The target is an EF-hand domain-containing protein with this sequence: MNRLSADQISEFQEAFCLFDKDGDGCITLEELATVIRSLGQYPTEEELKDMIREVDINGNGTIEFTEFLNLMARKMKESDAEEELREAFKVFDKDQNGYISATELRNVMINLGEKMTDEEVLQMIKEADTDGDGQVNFEEFSRMMMAV

The starting design is a minibinder of 78 residues: PSKEELFEEFVEKYYELEDKFFERTGKETKHDLKKLEKTDSEEEKYKIFLAWLWRFAVYYILFVEEYIDLYEDYVRKQ

Co-folded model of the target and the binder:
Amino acid sequence: MNRLSADQISEFQEAFCLFDKDGDGCITLEELATVIRSLGQYPTEEELKDMIREVDINGNGTIEFTEFLNLMARKMKESDAEEELREAFKVFDKDQNGYISATELRNVMINLGEKMTDEEVLQMIKEADTDGDGQVNFEEFSRMMMAV
Amino acid sequence: PSKEELFEEFVEKYYELEDKFFERTGKETKHDLKKLEKTDSEEEKYKIFLAWLWRFAVYYILFVEEYIDLYEDYVRKQ
């Protein structure tokens, strides 16, 4: 699946061009941070240095638009996963109270074609529920998905 | 059925669900299989299966629209 839409590429090109004042197709490493922030991304200084080191293999202190697109495609993939997890959480948490109950989990699993006993549903909750309140909040839900 | 036989049924079901998930999404959950192969405890295998069920449900939810779109495109071409 394409990770960058045509609208996203156009937005990135506009941002890149604002800082490519010489029109040579490159921006400085200092300008990179500003461009990324103008697009609503807030990497730490270490994250930014790691990204720059990975893309600027020549060590010339500049980044071409193609290299910038590769960086943004990676960043958008990470942001898309978080957005998809929140959308999936909403499917479980139908009353929008911020928690997945055993009843809500059962309903989702039935819709997926999984016939589960009450005990099996409670075991799924227990496996995700780190604070032991008998329900699953978004942080617990997200942790289950991020554990590879 | 014995406890060992019930566990073997869970393992077989796990592989079936993984194959179904792969066919639908093109995604694999090989990390869960690697954990299962390295684990001797049947209780830990069951916990790994429970974690897999969470991830399976989420991936299915996330990819339902793409699957439906693919199916509708196929039907229109008929």

The site is mostly helical. It combines nonpolar target residues, including F92, L105, M124, F141, M144 and M145, with the acidic E84, E87, E120 and E127, and the binder meets it chiefly through its second helix. Below, residues numbered 84 or higher belong to the target, and all lower numbers belong to the binder.

Every structure and reported effect comes from computational prediction, not measurement. Each step makes one edit to the baseline, the best design so far.

What does A51M do? In the starting design, A51 on helix 2 only grazes the target's M144. Predicted binding is greatly improved, and the edit enters the baseline. M51 lies against E127 and M144, and elsewhere the binder's K20 gains a salt bridge to E84. The long, flexible methionine probably fills space that alanine leaves empty.

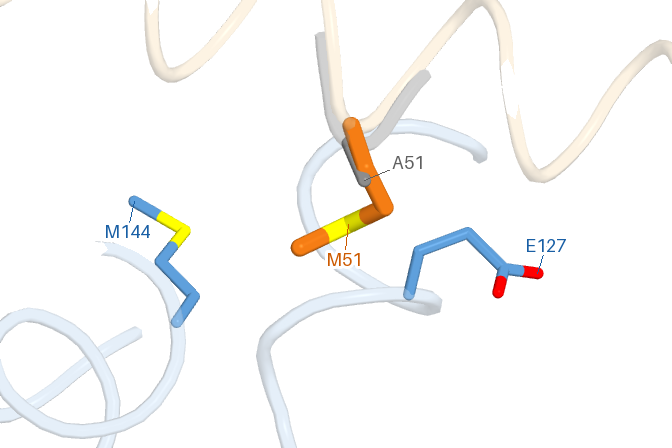
A51M beside target E127 and M144, with the old side chain in gray, the new one in orange and the target's residues in blue. Throughout, dashed lines are the polar contacts of just the one model drawn; only those that persist from model to model count as bonds in the text.

How does I61K fare? I61, on helix 2, rests against the target's V91, F92 and V108. The variant comes out far behind in the prediction, so isoleucine stays. No reliable bound arrangement emerges, leaving the lysine's contacts unknown. A likely cause is the cost of burying a charge among nonpolar side chains.

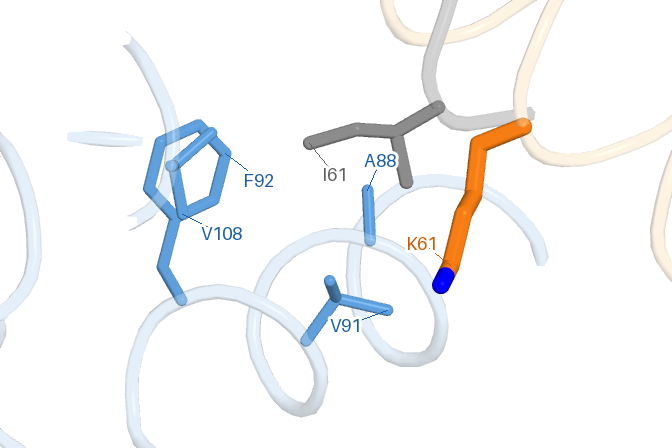
I61K laid onto the earlier design's pose, with target A88, V91, F92 and V108.

What follows from Y46K? Y46, on helix 2, brushes the target's E120 and Q123. Predicted binding is essentially unchanged, and the baseline keeps tyrosine. K46 makes only glancing contact with E120, which suggests that neither side chain contributes much in this setting.

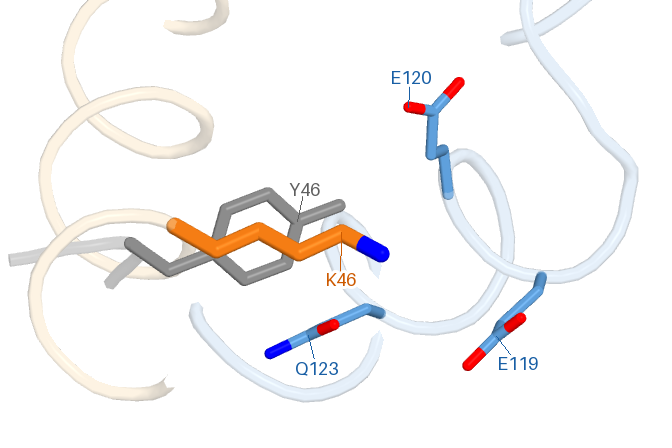
Y46K near target E119, E120 and Q123.

What happens with R24H? R24 reaches from helix 1 to form a salt bridge with the target's E84. This step reduces predicted binding and is set aside. H24 has no lasting contact with the target, probably because histidine is too short and too seldom charged to take over the pairing.

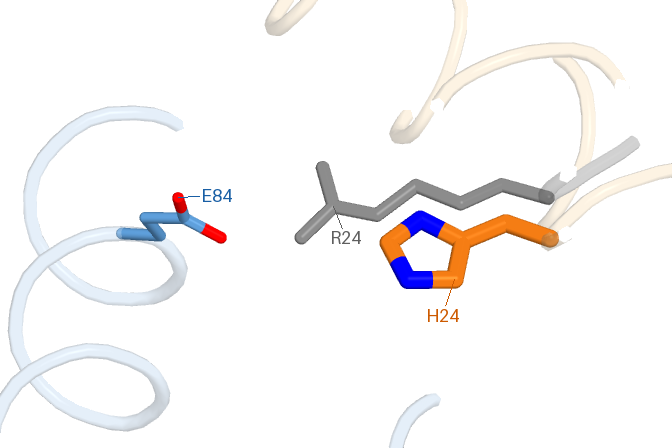
R24H shown with target E84.

Does Y60F change the picture? Y60, on helix 2, leans on the target's L112. The two designs come out about level in the prediction, and Y60 remains. F60 touches the same leucine, so the ring appears to supply the contact with little help from the hydroxyl.

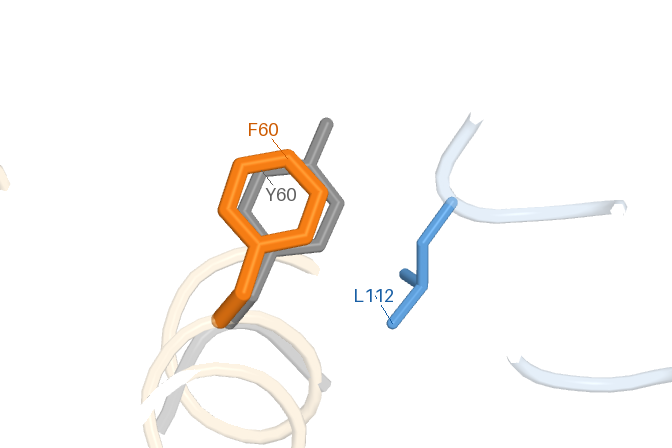
Y60F next to target L112.

Where does L62R land? L62, on helix 2, sits against the target's E84 and A88. The edit comes out behind in the prediction and is dropped. R62 touches both residues but gains no salt bridge to E84. A compact nonpolar side chain may suit the surface by A88 better than a long, charged one.

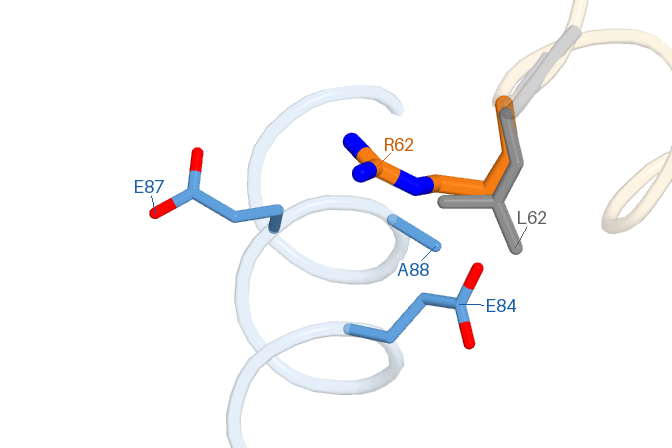
L62R with target E84, E87 and A88.

What is the effect of E28L? E28, on helix 1, makes no consistent contact with the target. Predicted binding is improved by a wide margin, and L28 joins M51 in the baseline. The leucine meets the target's V148, while the binder's Y46 gains a hydrogen bond to E120 and W54 loses one to the M124 backbone. Giving V148 a nonpolar partner plausibly extends the interface, though the shifts elsewhere may also matter.

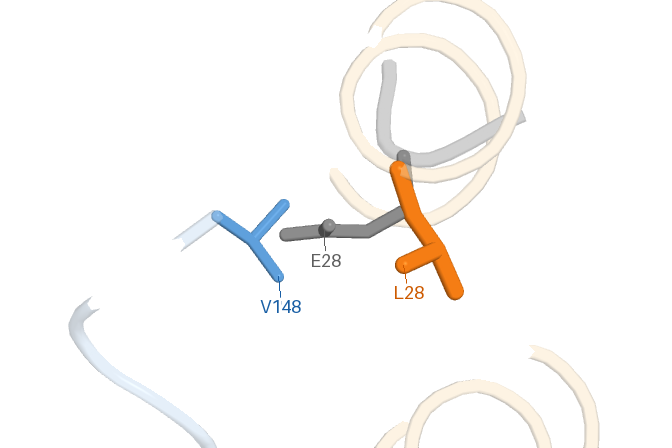
E28L alongside target V148.

How does M51Y compare? M51 now nestles against the target's M124, E127 and M144. Predicted binding is sharply reduced, so methionine is retained. Y51 keeps E127 and reaches A147, but gives up both target methionines. With alanine also behind, this position seems to need a side chain that is long enough to fill the space and can bend to fit it.

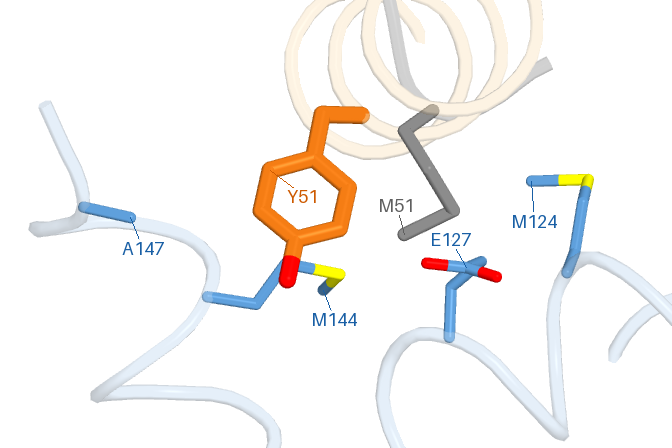
M51Y among target M124, E127, M144 and A147.

What comes of Y59F? Y59, on helix 2, lies against the target's M145. The variant falls behind in the prediction and is not kept. F59 still touches M145, so the local contacts do not explain the loss. Contacts shift elsewhere, including loss of the hydrogen bond from Y46 to E120, but any link to the missing hydroxyl is uncertain.

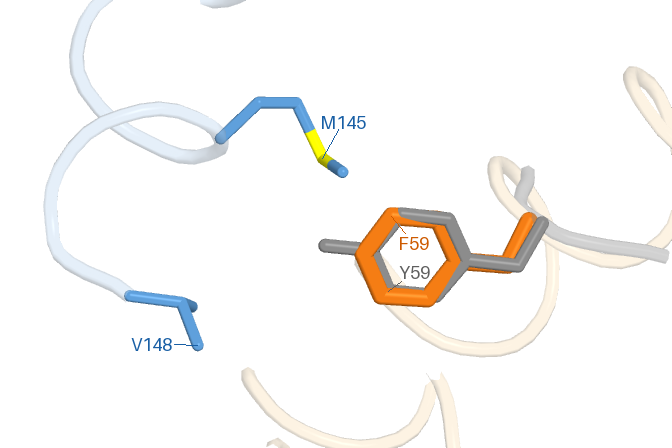
Y59F with target M145 and V148.

What about E65I? E65, on helix 2, just skims the target's V91. The edit comes out ahead in the prediction and is carried forward with M51 and L28. I65 settles against the target's E87. Isoleucine can cover the carbon portion of that glutamate, and removing a negative charge near an acidic stretch may help as well.

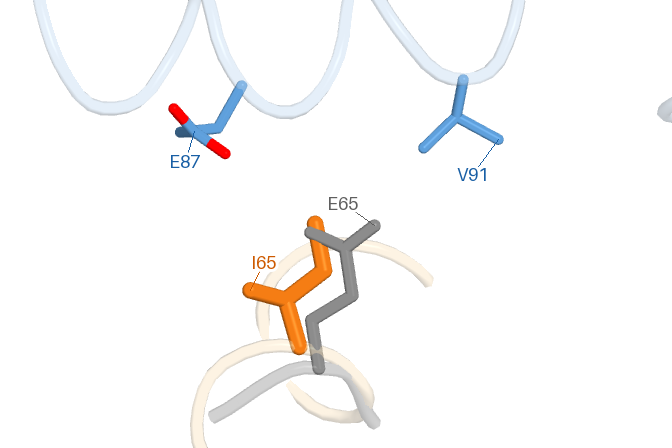
E65I near target E87 and V91.

Does L62I make a difference? L62 still contacts the target's E84 and A88. Predicted binding is about the same, and leucine stays. I62 holds the same partners, and the binder's neighboring I61 picks up A88. The position appears to tolerate different branching when size and nonpolar character are preserved.

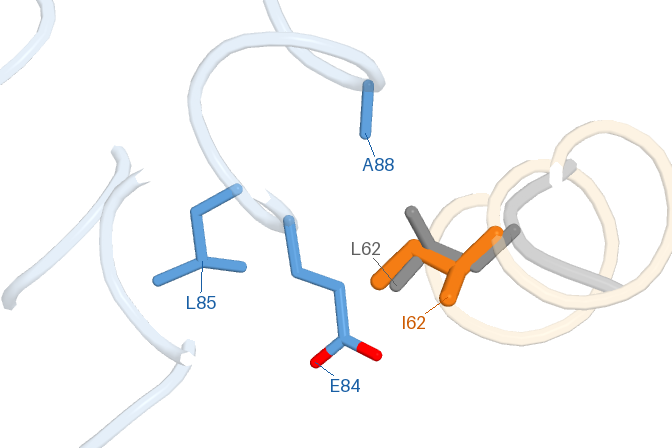
L62I beside target E84, L85 and A88.

How does D69K turn out? D69, on helix 2, has no regular partner on the target. The step leaves predicted binding roughly unchanged and is not adopted. K69 does form a salt bridge with E87. If that pair is exposed to water, its attraction may do little more than repay the cost of partly dehydrating and ordering the side chains.

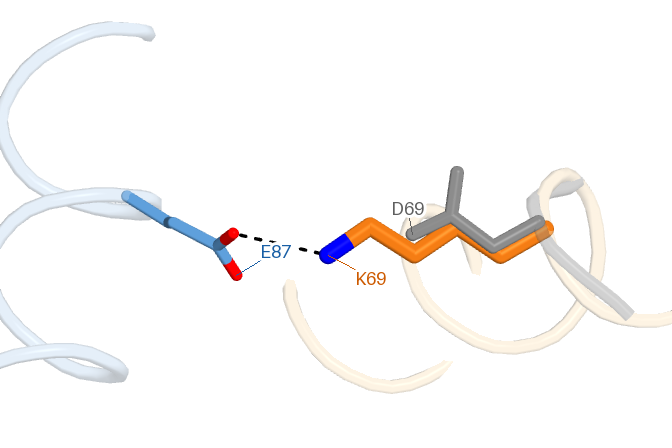
D69K shown with target E87.

What does L50E do? L50, on helix 2, fits against the target's E120, Q123 and M124. Predicted binding is greatly reduced, and the baseline stands. E50 touches Q123, M124 and E127, bringing its negative charge close to that of E127. Repulsion and the loss of a nonpolar partner for M124 probably both contribute.

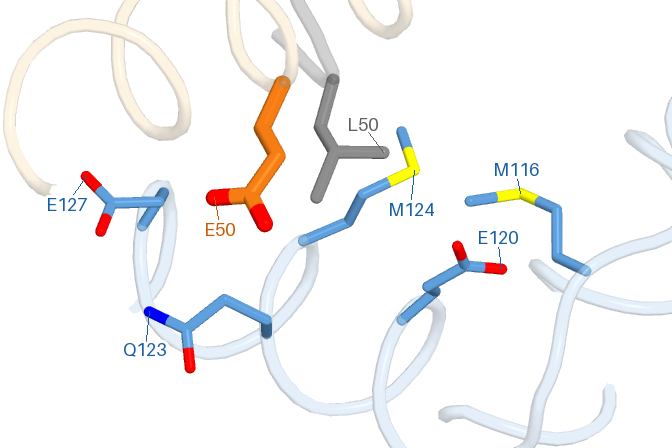
L50E among target M116, E120, Q123, M124 and E127.

Where does L62Y rank? The baseline leucine rests on the target's E84 and A88. Tyrosine comes out far behind in the prediction and is discarded. Y62 keeps both contacts and adds L85, while farther along the helix Y46 loses E120 and K47 loses Q123. The bulky ring may alter how the whole helix sits.

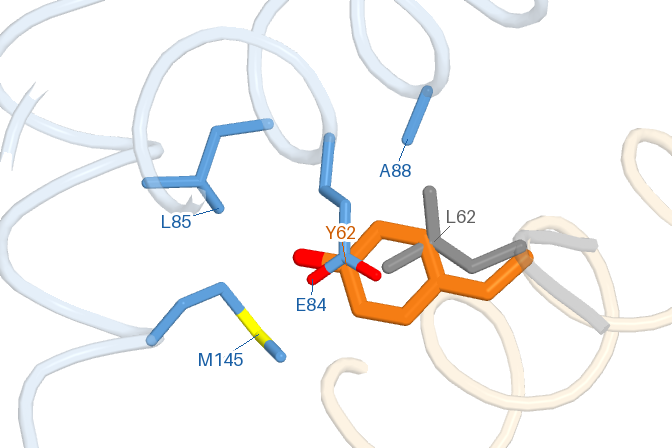
L62Y with target E84, L85, A88 and M145.

And how does L62F fare? It replaces the same leucine beside the target's E84 and A88. Predicted binding is reduced, though less than with tyrosine, and L62 stays. F62 also adds L85, while the binder's L28 parts from V148 and Y46 from E120. Taken together, the variants suggest that position 62 suits a medium aliphatic side chain, with a ring costly and a hydroxyl on that ring costlier still.

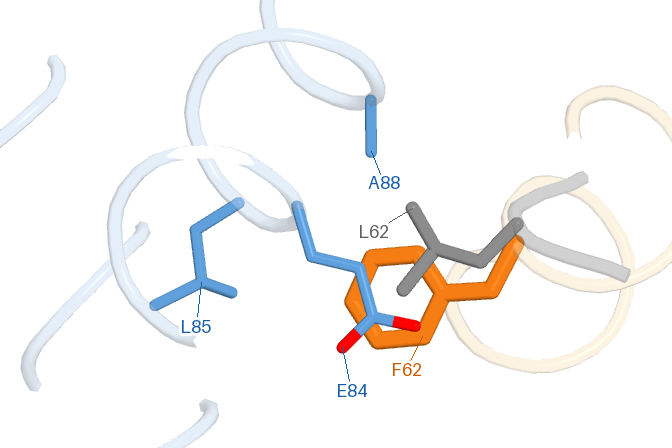
L62F next to target E84, L85 and A88.

What happens with Y59V? The ring of Y59 lies on the target's M145. The edit comes out behind in the prediction, so tyrosine is kept. V59 scarcely reaches M145, and lost packing is a plausible cause. Reach cannot be the whole story, since phenylalanine keeps that contact and also trails tyrosine.

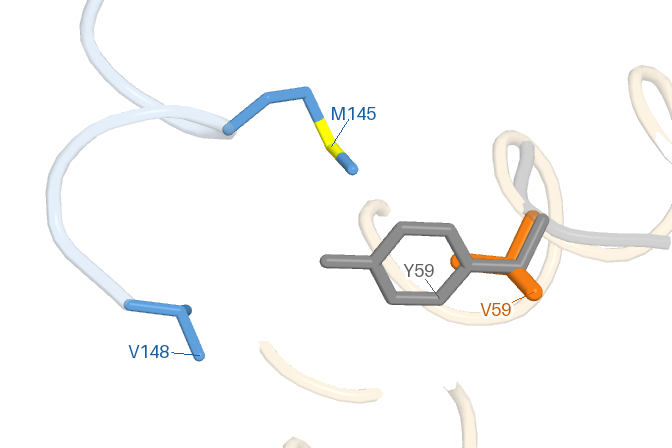
Y59V near target M145 and V148.

How does Y46K behave in the present baseline? Y46 now rests against the target's E120 and hydrogen bonds to it. Predicted binding is again about unchanged, and Y46 remains. K46 also lies against E120 and forms a salt bridge with it, so one polar interaction seems to substitute for the other.

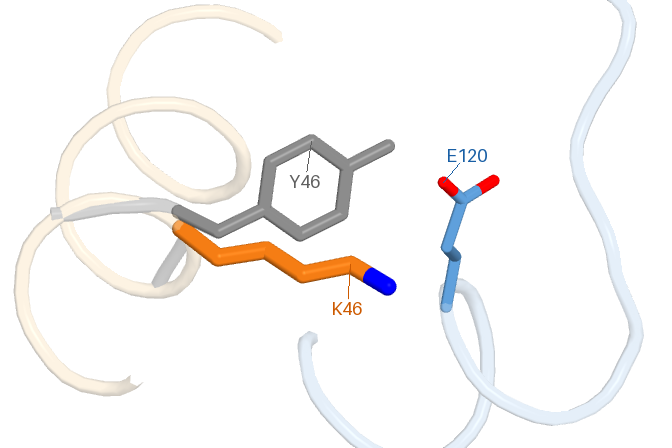
Y46K alongside target E120.

What is the result of K47H? K47, on helix 2, runs along the target's Q123 and E127. With histidine, predicted binding is reduced, and the edit is left out. H47 touches E127 and hydrogen bonds to it, while the binder's Y46 and L50 both lose E120. Lysine's length and positive charge probably suit this acidic region better.

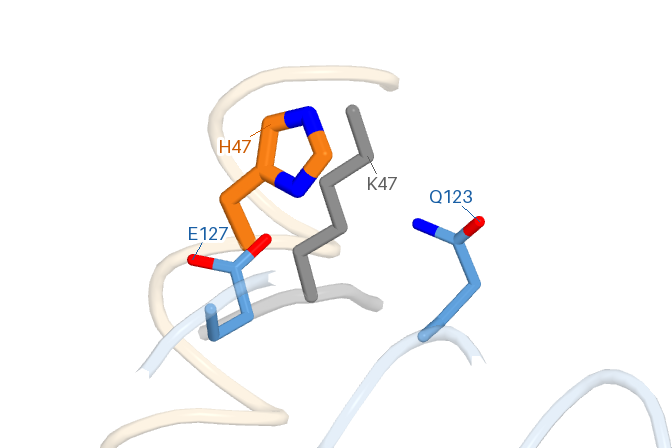
K47H with target Q123 and E127.

How does L50F compare? L50 contacts the target's E120, Q123 and M124. The variant comes out behind in the prediction, and leucine is retained. F50 has the same partners, but the binder's Y46 loses E120 and L28 loses V148. The larger ring may shift the binder, suggesting that shape matters here along with nonpolar character.

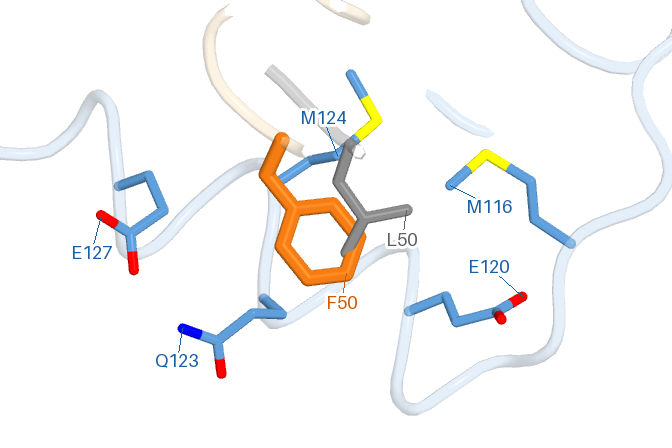
L50F among target M116, E120, Q123, M124 and E127.

The best design in the series carries A51M, E28L and E65I, and it comes out far ahead of the start in the prediction. Its sequence is: PSKEELFEEFVEKYYELEDKFFERTGKLTKHDLKKLEKTDSEEEKYKIFLMWLWRFAVYYILFVIEYIDLYEDYVRKQ

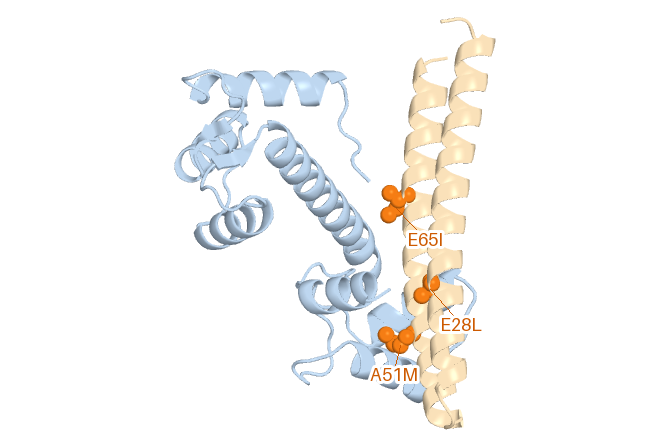
The whole final complex, with the target in pale blue, the binder in pale orange and the side chains that differ from the start as orange spheres.

Against this target, the predictions favor a helix with a closely fitted nonpolar face. In the confidently modelled final interface, the binder's W54 sits among the target's F92, L105, M124, I125, A128, V136 and M144, and V58 meets F92, F141 and M145, although no step tests either position. Around them, the preferred side chains are a flexible methionine at 51, leucine at 50, isoleucine at 61, and leucine or isoleucine at 62. Tyrosine leads at 59, while either tyrosine or phenylalanine serves at 60. Farther out, leucine at 28 against V148 and isoleucine at 65 against E87 both do better than glutamate.

The predictions also favor long, positive side chains at 24, paired with the target's E84, and at 47, beside E127. A new salt bridge is no guarantee of improvement, as lysine at 46 or 69 shows. The choices to avoid are charge at 50, 61 or 62, aromatic rings at 50, 51 or 62, small side chains at 51 or 59, and histidine in place of R24 or K47.